# Editing a minibinder against a bacterial glutaredoxin

The surface this binder covers on a bacterial glutaredoxin includes a loop bearing a tryptophan and a proline, a phenylalanine on a nearby helix, and another helix that mixes acidic and hydrophobic side chains. The binder, 88 residues long, lays two helices and the loop between them across this patch. All structures and binding changes described here are computational predictions, and none has been observed experimentally.

Target sequence: MTELYPHTEIKALIASNPIVVFGKGEQGQPMCGFTAKVQNVFEDLDLEYAMVNILKDSDLRAEMKTFSDWPTFPQVYLNGEFIGGCDIVLEMHENGQFIVE

Starting binder: NNEELKDKKLFRKAKFNIKHGFRDMILQIKDPNDKLPPKEEFEEQLQLVRNILIKALKKLKSKKYKKELKKVFKKEKKEAIKEYKKAQ

Modelled complex:
């Protein structure tokens, strides 16, 4: 059975973790290159992040379509705010723009 | 005035998100280690970026900003479709 993640549960997860990555694979075991690049950024900065593997939860994957309006994975939340996917994370890293509470 | 400044910030944020949303789609299309999304999935991705546009148009008050944002969306959409067809 697939675990359900309605919007309120997604919001609670995002609120309780400074960085949340919704992507393909597990922490340290990404299953796509873009999820890997995002994980590498946070790991290189020694920043903790919550990893949510959307490949294991098709209901969550579908729910994220309406929650974020973002076309691809990974999807990254920083301090409760959706910031984007791989492209934006790489650009922010290059510019030194990660501020985590 | 404060209303114009708020409207300008909304426009800039929406433009940024539309451009980066399409850029992420193009990166995925071009990645040799990733499967090209099926046509149905690609069309779903286009609609998700369109939703960013739709939500911004509901909040923006300036007709100039609305027109420019639609122009940005159309340009970026055309480029994403071009890259998808090229990769097929």
């Amino acid at each position: 059975m697939t675990e359900l993640y309605p919007h309120t549960e997604i919001k609670a997860l995002i609120a309780s973790n400074p960085i949340v990555v919704f992507g393909k694979g597990e922490q340290g075991q990404p299953m796509c290159g873009f999820t890997a690049k995002v994980q590498n950024v946070f790991e290189d900065l020694d920043l903790e992040y919550a990893m949510v593997n959307i490949l294991k939860d098709s209901d969550l994957r579908a729910e994220m379509k309406t929650f974020s309006d973002w076309p691809t994975f990974p999807q990254v939340y920083l301090n409760g705010e959706f910031i984007g996917g791989c492209d934006i994370v790489l650009e922010m890293h290059e510019n030194g723009q990660f501020i985590v509470e | 005035n404060n209303e114009e400044l708020k409207d300008k910030k909304l426009f800039r944020k929406a433009k940024f998100n539309i451009k980066h949303g399409f850029r992420d789609m193009i990166l995925q299309i071009k990645d040799p280690n990733d499967k090209l999304p099926p046509k149905e999935e690609f069309e779903e991705q286009l609609q998700l970026v369109r939703n960013i546009l739709i939500k911004a148009l509901k909040k923006l008050k300036s007709k100039k900003y609305k027109k420019e944002l639609k122009k940005v969306f159309k340009k970026e959409k055309k480029e994403a479709i071009k890259e998808y067809k090229k990769a097929q």

Each mutant is made from the best design so far and compared with it.

## Q45->F

Q45, in the binder's second helix, rests against target P71 and hydrogen-bonds to its backbone. The phenylalanine mutant comes out behind in the prediction and is dropped. It has no reliable modelled pose, but a rigid ring may be too bulky beside the target loop.

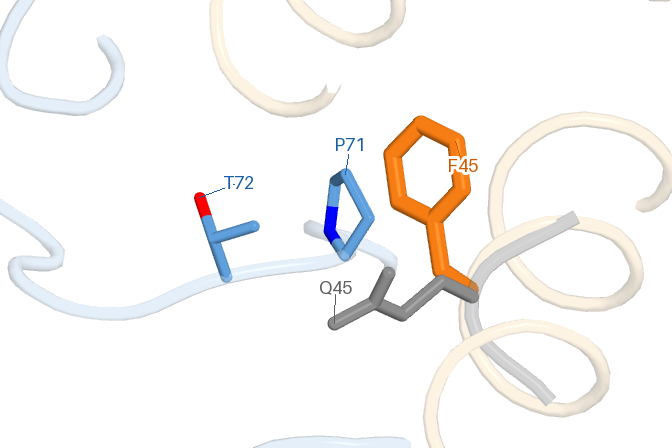
Q45->F, overlaid on the earlier design's pose near target P71 and T72, with the old side chain gray, the new one orange and target residues blue. Here and below, any dashes link polar atoms that lie close in one sampled model; the text goes by what most predictions agree on, which may be fewer bonds.

## L48->E

Binder L48, a turn further along, lies against target K65, D69, W70 and P71. With glutamate here, predicted affinity falls, so leucine stays. The mutant cannot be placed with confidence; probably a carboxylate suits neither the nonpolar rings nor the acidic D69.

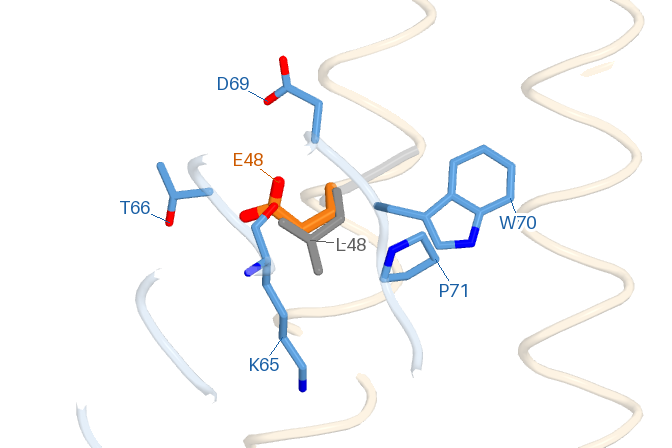
L48->E beside target K65, T66, D69, W70 and P71.

## R23->E

In the binder's first helix, R23 forms a salt bridge with target D87. The charge-reversed mutant is expected to be a weaker binder and is set aside. Its position on the target is uncertain, though repulsion from D87 is a plausible cause.

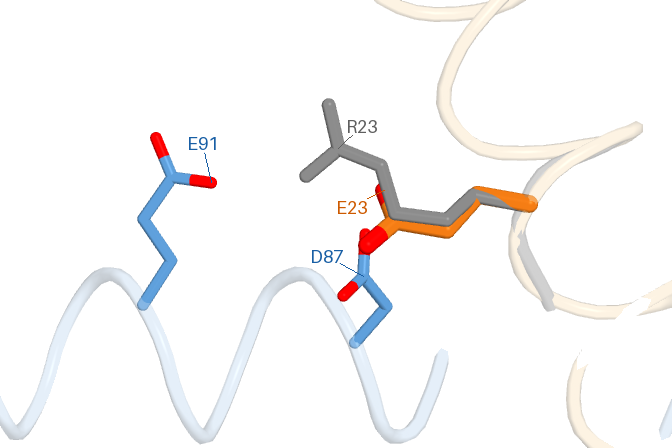
R23->E, overlaid on the earlier design's pose near target D87 and E91.

## H20->M

Binder H20 touches target W70 and I88 and hydrogen-bonds to D87 and E91. The methionine mutant scores below the starting design, and histidine is retained. No dependable pose emerges, but methionine cannot donate those hydrogen bonds, which may explain the loss.

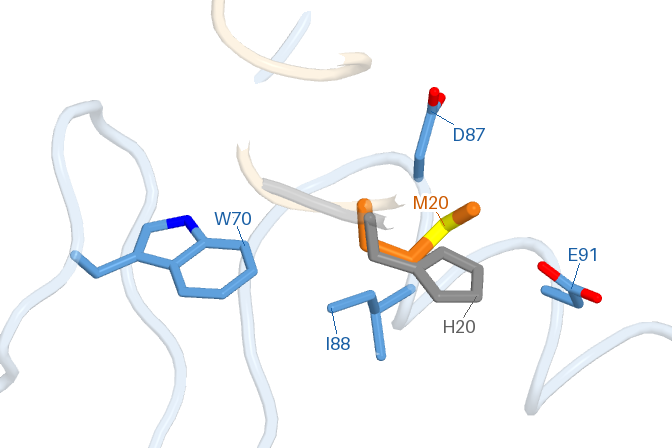
H20->M among target W70, D87, I88 and E91.

## E44->R

E44, on the binder's second helix, only grazes target K65. With arginine the modelled interface deteriorates, and the edit is discarded. The model offers no trustworthy arrangement, although a positive charge next to a lysine could be unfavorable.

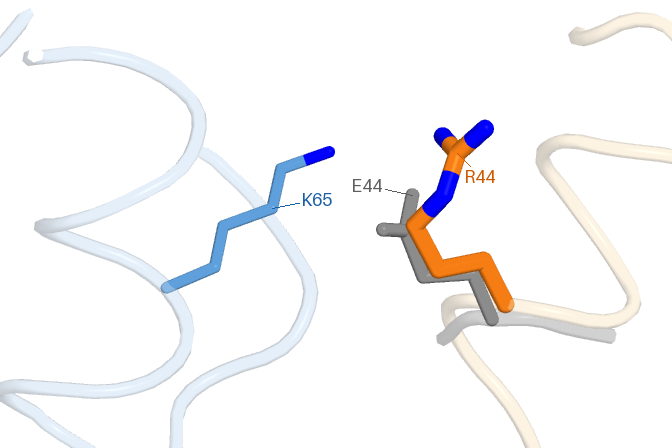
E44->R near target K65.

## E41->Y

Binder E41 makes marginal contact with target R61. Tyrosine comes out behind in the prediction, leaving the starting design in place. Here too the pose is unresolved, so lost charge attraction and added bulk are only possible explanations.

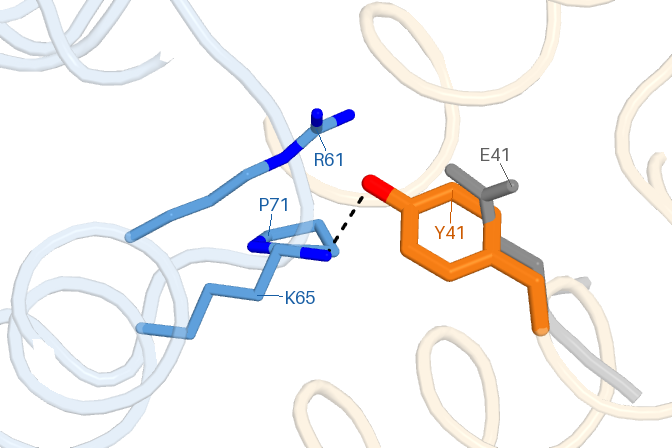
E41->Y near target R61, K65 and P71.

## D31->S

D31, in the binder's loop, sits against target F34. On changing it to serine, predicted affinity rises, and this mutant becomes the best design so far. S31 still touches F34, while binder L48 loses contact with target D69. These contacts do not explain the gain, though a small neutral residue may be easier than a charged one to hold beside an aromatic ring.

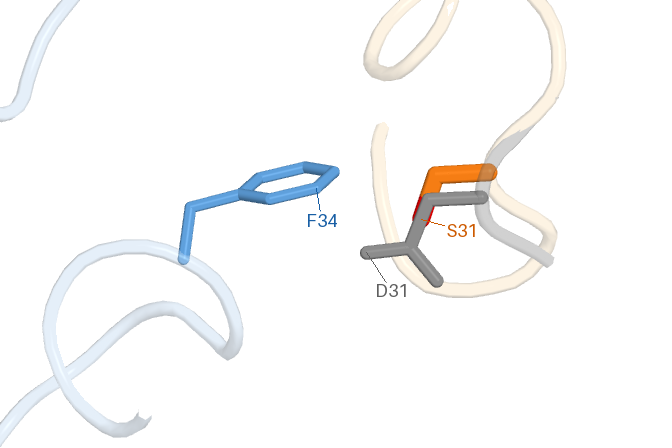
D31->S against target F34.

## D34->E

The binder's D34, in the same loop, also touches the target's F34 at this stage. The glutamate mutant scores above the best design so far and replaces it. The contact persists and the charge is unchanged. Perhaps the extra methylene meets the ring while letting the carboxylate reach water.

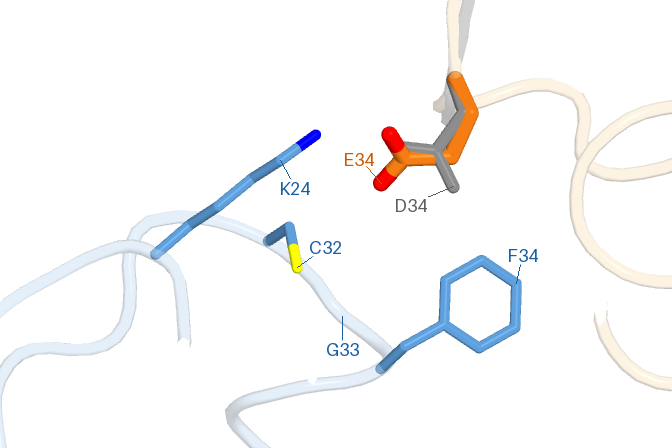
Binder D34->E near target K24, C32, G33 and F34.

## F16->R

Binder F16, on the first helix, leans on target I88. With arginine the modelled interface improves, and the edit is carried forward. R16 keeps the I88 contact. Binder D24 now reaches target G85 and is no longer close to the like charge of D87, while binder R23 loses its salt bridge. Arginine's aliphatic stem may do the ring's job while its charge complements this acidic region, although it forms no salt bridge itself.

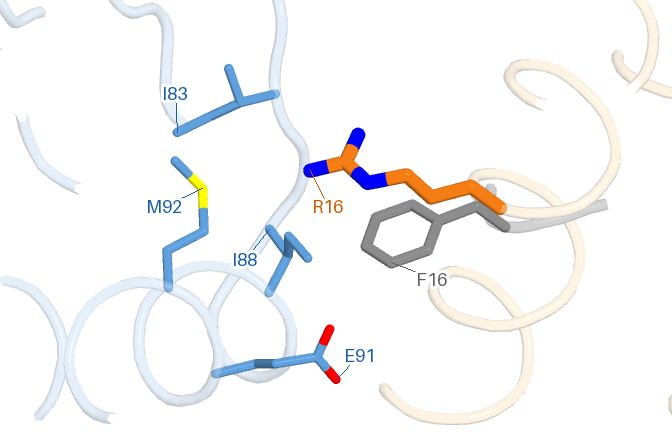
F16->R near target I83, I88, E91 and M92.

## N17->L

Next on the binder helix, N17 contacts target W70. The leucine mutant is expected to be a stronger binder and becomes the best design so far. L17 touches both W70 and target F82, suggesting that a nonpolar side chain fits this aromatic patch better than an amide. Binder K13 gains contact with target E81, and Q45 recovers its hydrogen bond to P71, which had lapsed. Meanwhile, binder H20 loses contact with W70, and D24 its hydrogen bond to that residue.

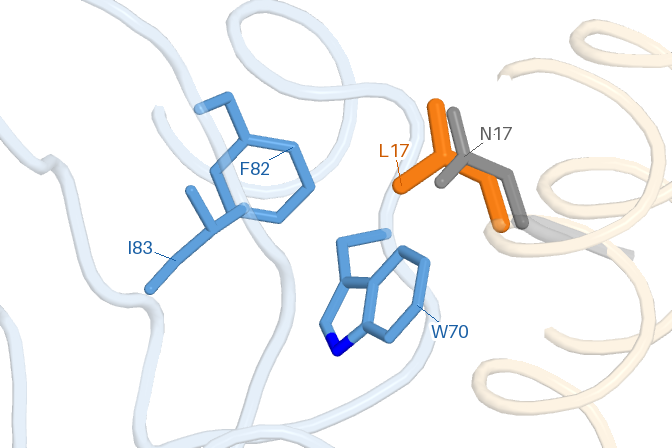
N17->L beside target W70, F82 and I83.

## D24->E

Binder D24 nestles against target G85 and D87, hydrogen-bonding to the backbone of C86 and D87. When it is lengthened to glutamate, predicted affinity falls, so aspartate stays. E24 keeps the D87 bond but loses the one to C86 and touches T72. Binder R23 regains its salt bridge and Q28 meets target F34 and T72, but K13, R16 and L17 lose contacts with E81, I88 and F82, respectively. The longer side chain probably shifts the helix away from its fit.

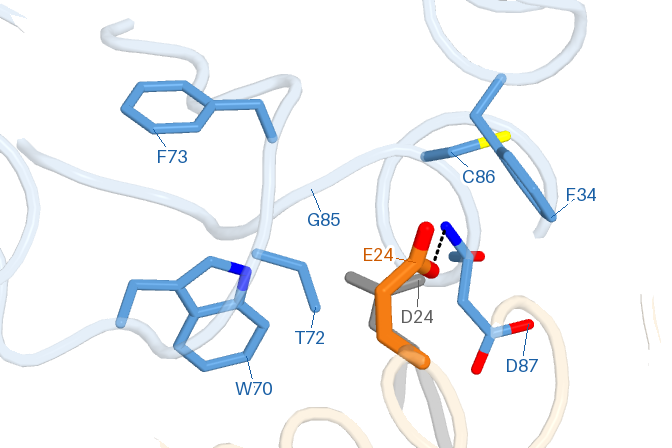
D24->E among target F34, W70, T72, F73, G85, C86 and D87.

## L27->W

L27, on the binder's first helix, touches target F34 and D87. The tryptophan mutant scores below the best design so far and is not kept. W27 additionally reaches target C86 and L90, and binder Q28 meets F34 and T72, but D24 loses contact with G85. The large ring may disturb the neighboring aspartate, so a wider footprint need not mean a better fit.

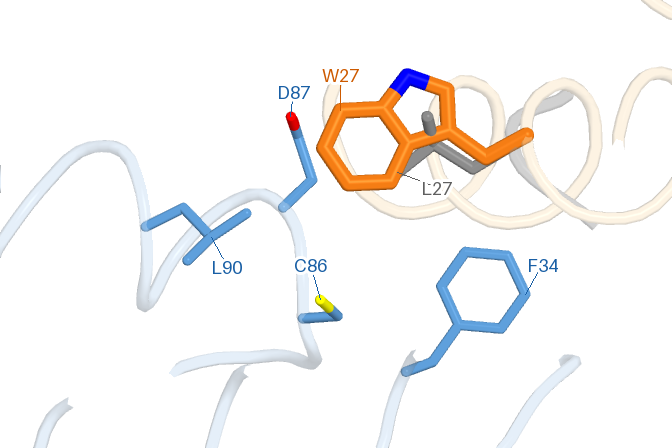
L27->W beside target F34, C86, D87 and L90.

## Q45->M

Binder Q45 still has its contact and backbone hydrogen bond with target P71. Methionine leaves predicted affinity about the same, and glutamine is retained. M45 touches P71 without the hydrogen bond. That bond therefore seems dispensable, and phenylalanine's earlier setback more likely reflects its shape.

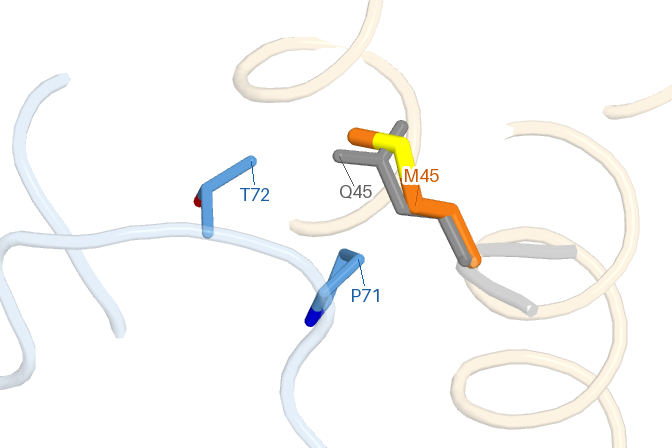
Q45->M near target P71 and T72.

## K15->R

K15, on the binder's first helix, has no consistent contact with the target. The arginine mutant comes out level in the prediction and is not adopted. R15 also makes no lasting contact, so this exchange of positive side chains probably goes unnoticed by the target.

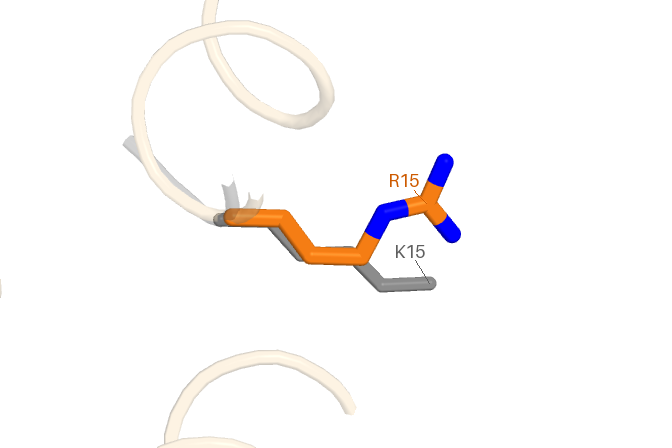
K15->R, with no target residue close enough to be drawn.

## L17->E

Binder L17 lies against target W70 and F82. With glutamate the modelled interface deteriorates sharply, so leucine stays. E17 only brushes W70 and no longer reaches F82. Binder K13 loses its contact and salt bridge with target E81, and L48 loses T66, although H20 and D24 regain their interactions with W70. The order of leucine, then asparagine, then glutamate suggests that this site rewards nonpolar surface and tolerates a negative charge poorly.

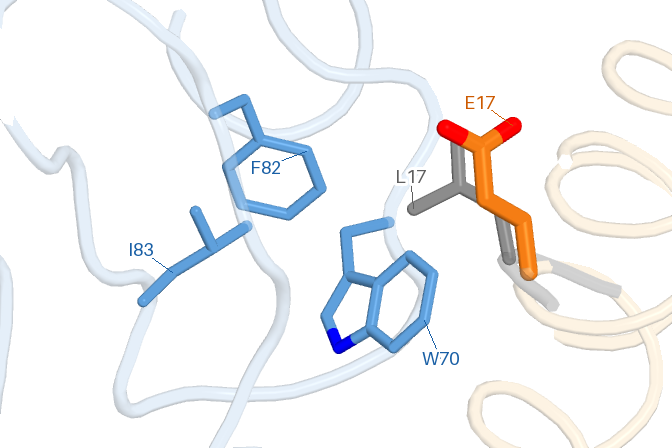
L17->E beside target W70, F82 and I83.

## R23->V

Binder R23 now touches target D87 without a salt bridge. The valine mutant scores about even with the best design so far, which stands. V23 keeps the D87 contact and binder E44 gains a salt bridge to target K65, while the K13 contact with E81 and the D24 contact with G85 disappear. A positive charge appears optional here in this design; glutamate's earlier penalty may have come from adding a negative one.

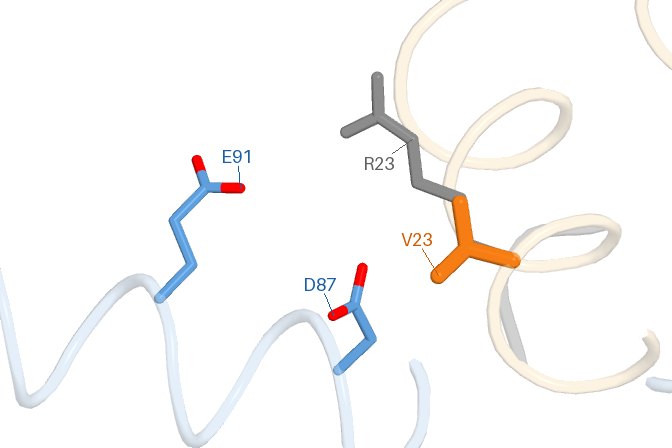
R23->V near target D87 and E91.

## G21->N

G21, in the binder's first helix, lightly touches target W70 and P71. The asparagine mutant is expected to be a much weaker binder, and glycine remains. N21 contacts W70 and hydrogen-bonds to the backbone of target D69, while binder Q28 gains interactions with F34, T72 and F73. However, binder L48 loses W70, Q45 loses its bond to P71, and K13 loses E81. Glycine probably leaves room for the target loop, which the added side chain displaces from its place between the binder helices.

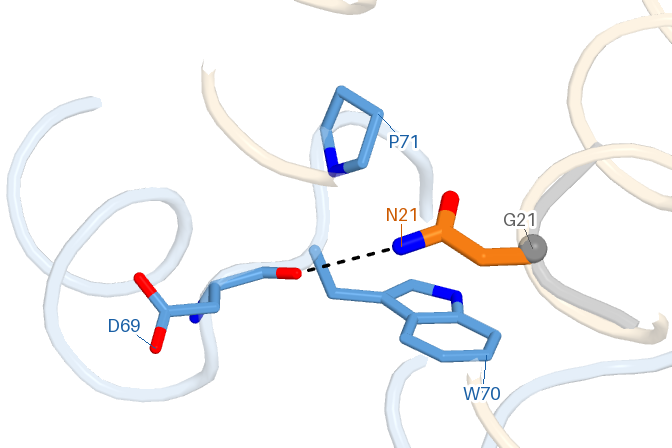
G21->N against target D69, W70 and P71.

## The resulting design

The best design overall carries F16->R + N17->L + D31->S + D34->E. It comes out far ahead of the start in the prediction, with a confidently modelled interface.

Final binder: NNEELKDKKLFRKAKRLIKHGFRDMILQIKSPNEKLPPKEEFEEQLQLVRNILIKALKKLKSKKYKKELKKVFKKEKKEAIKEYKKAQ

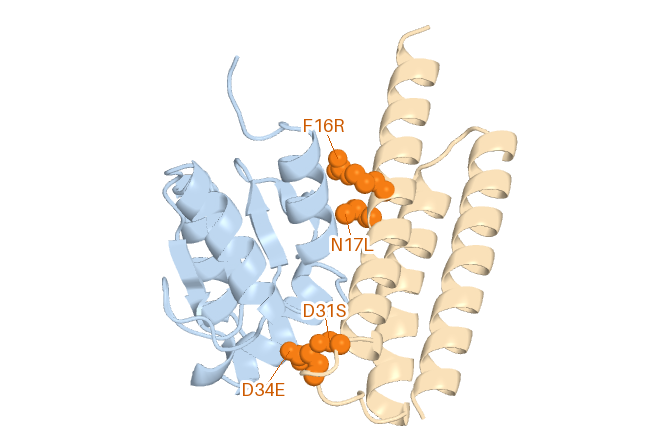
The whole final complex, with the target pale blue, the binder pale orange and the side chains that differ from the start as orange spheres.

## What this target wants from a binder

Around target W70, P71 and F82, the predictions favor nonpolar contact and close approach: leucine at binder positions 17 and 48, glycine at 21, and a flexible glutamine or methionine at 45. Binder M25, V49 and I52 also line this region, flanked by salt bridges from K13 to target E81 and K55 to target D69, though none of these was edited.

Along target G85 to E91, they favor arginine at binder position 16, a hydrogen-bonding histidine at 20, and a short aspartate at 24 to meet the backbone. Position 23 accepts arginine or valine. Beside target F34, the preferred binder residues are leucine at 27, serine at 31 and glutamate at 34.

The predictions argue against glutamate at binder positions 17, 23 and 48, larger side chains at 21, 24 and 27, and an aromatic ring at 45. They also favor keeping the glutamates at 41 and 44, near target R61 and K65. Lessons drawn from mutants without a reliable pose are the most tentative, and any new contact is best weighed against the existing ones it disturbs.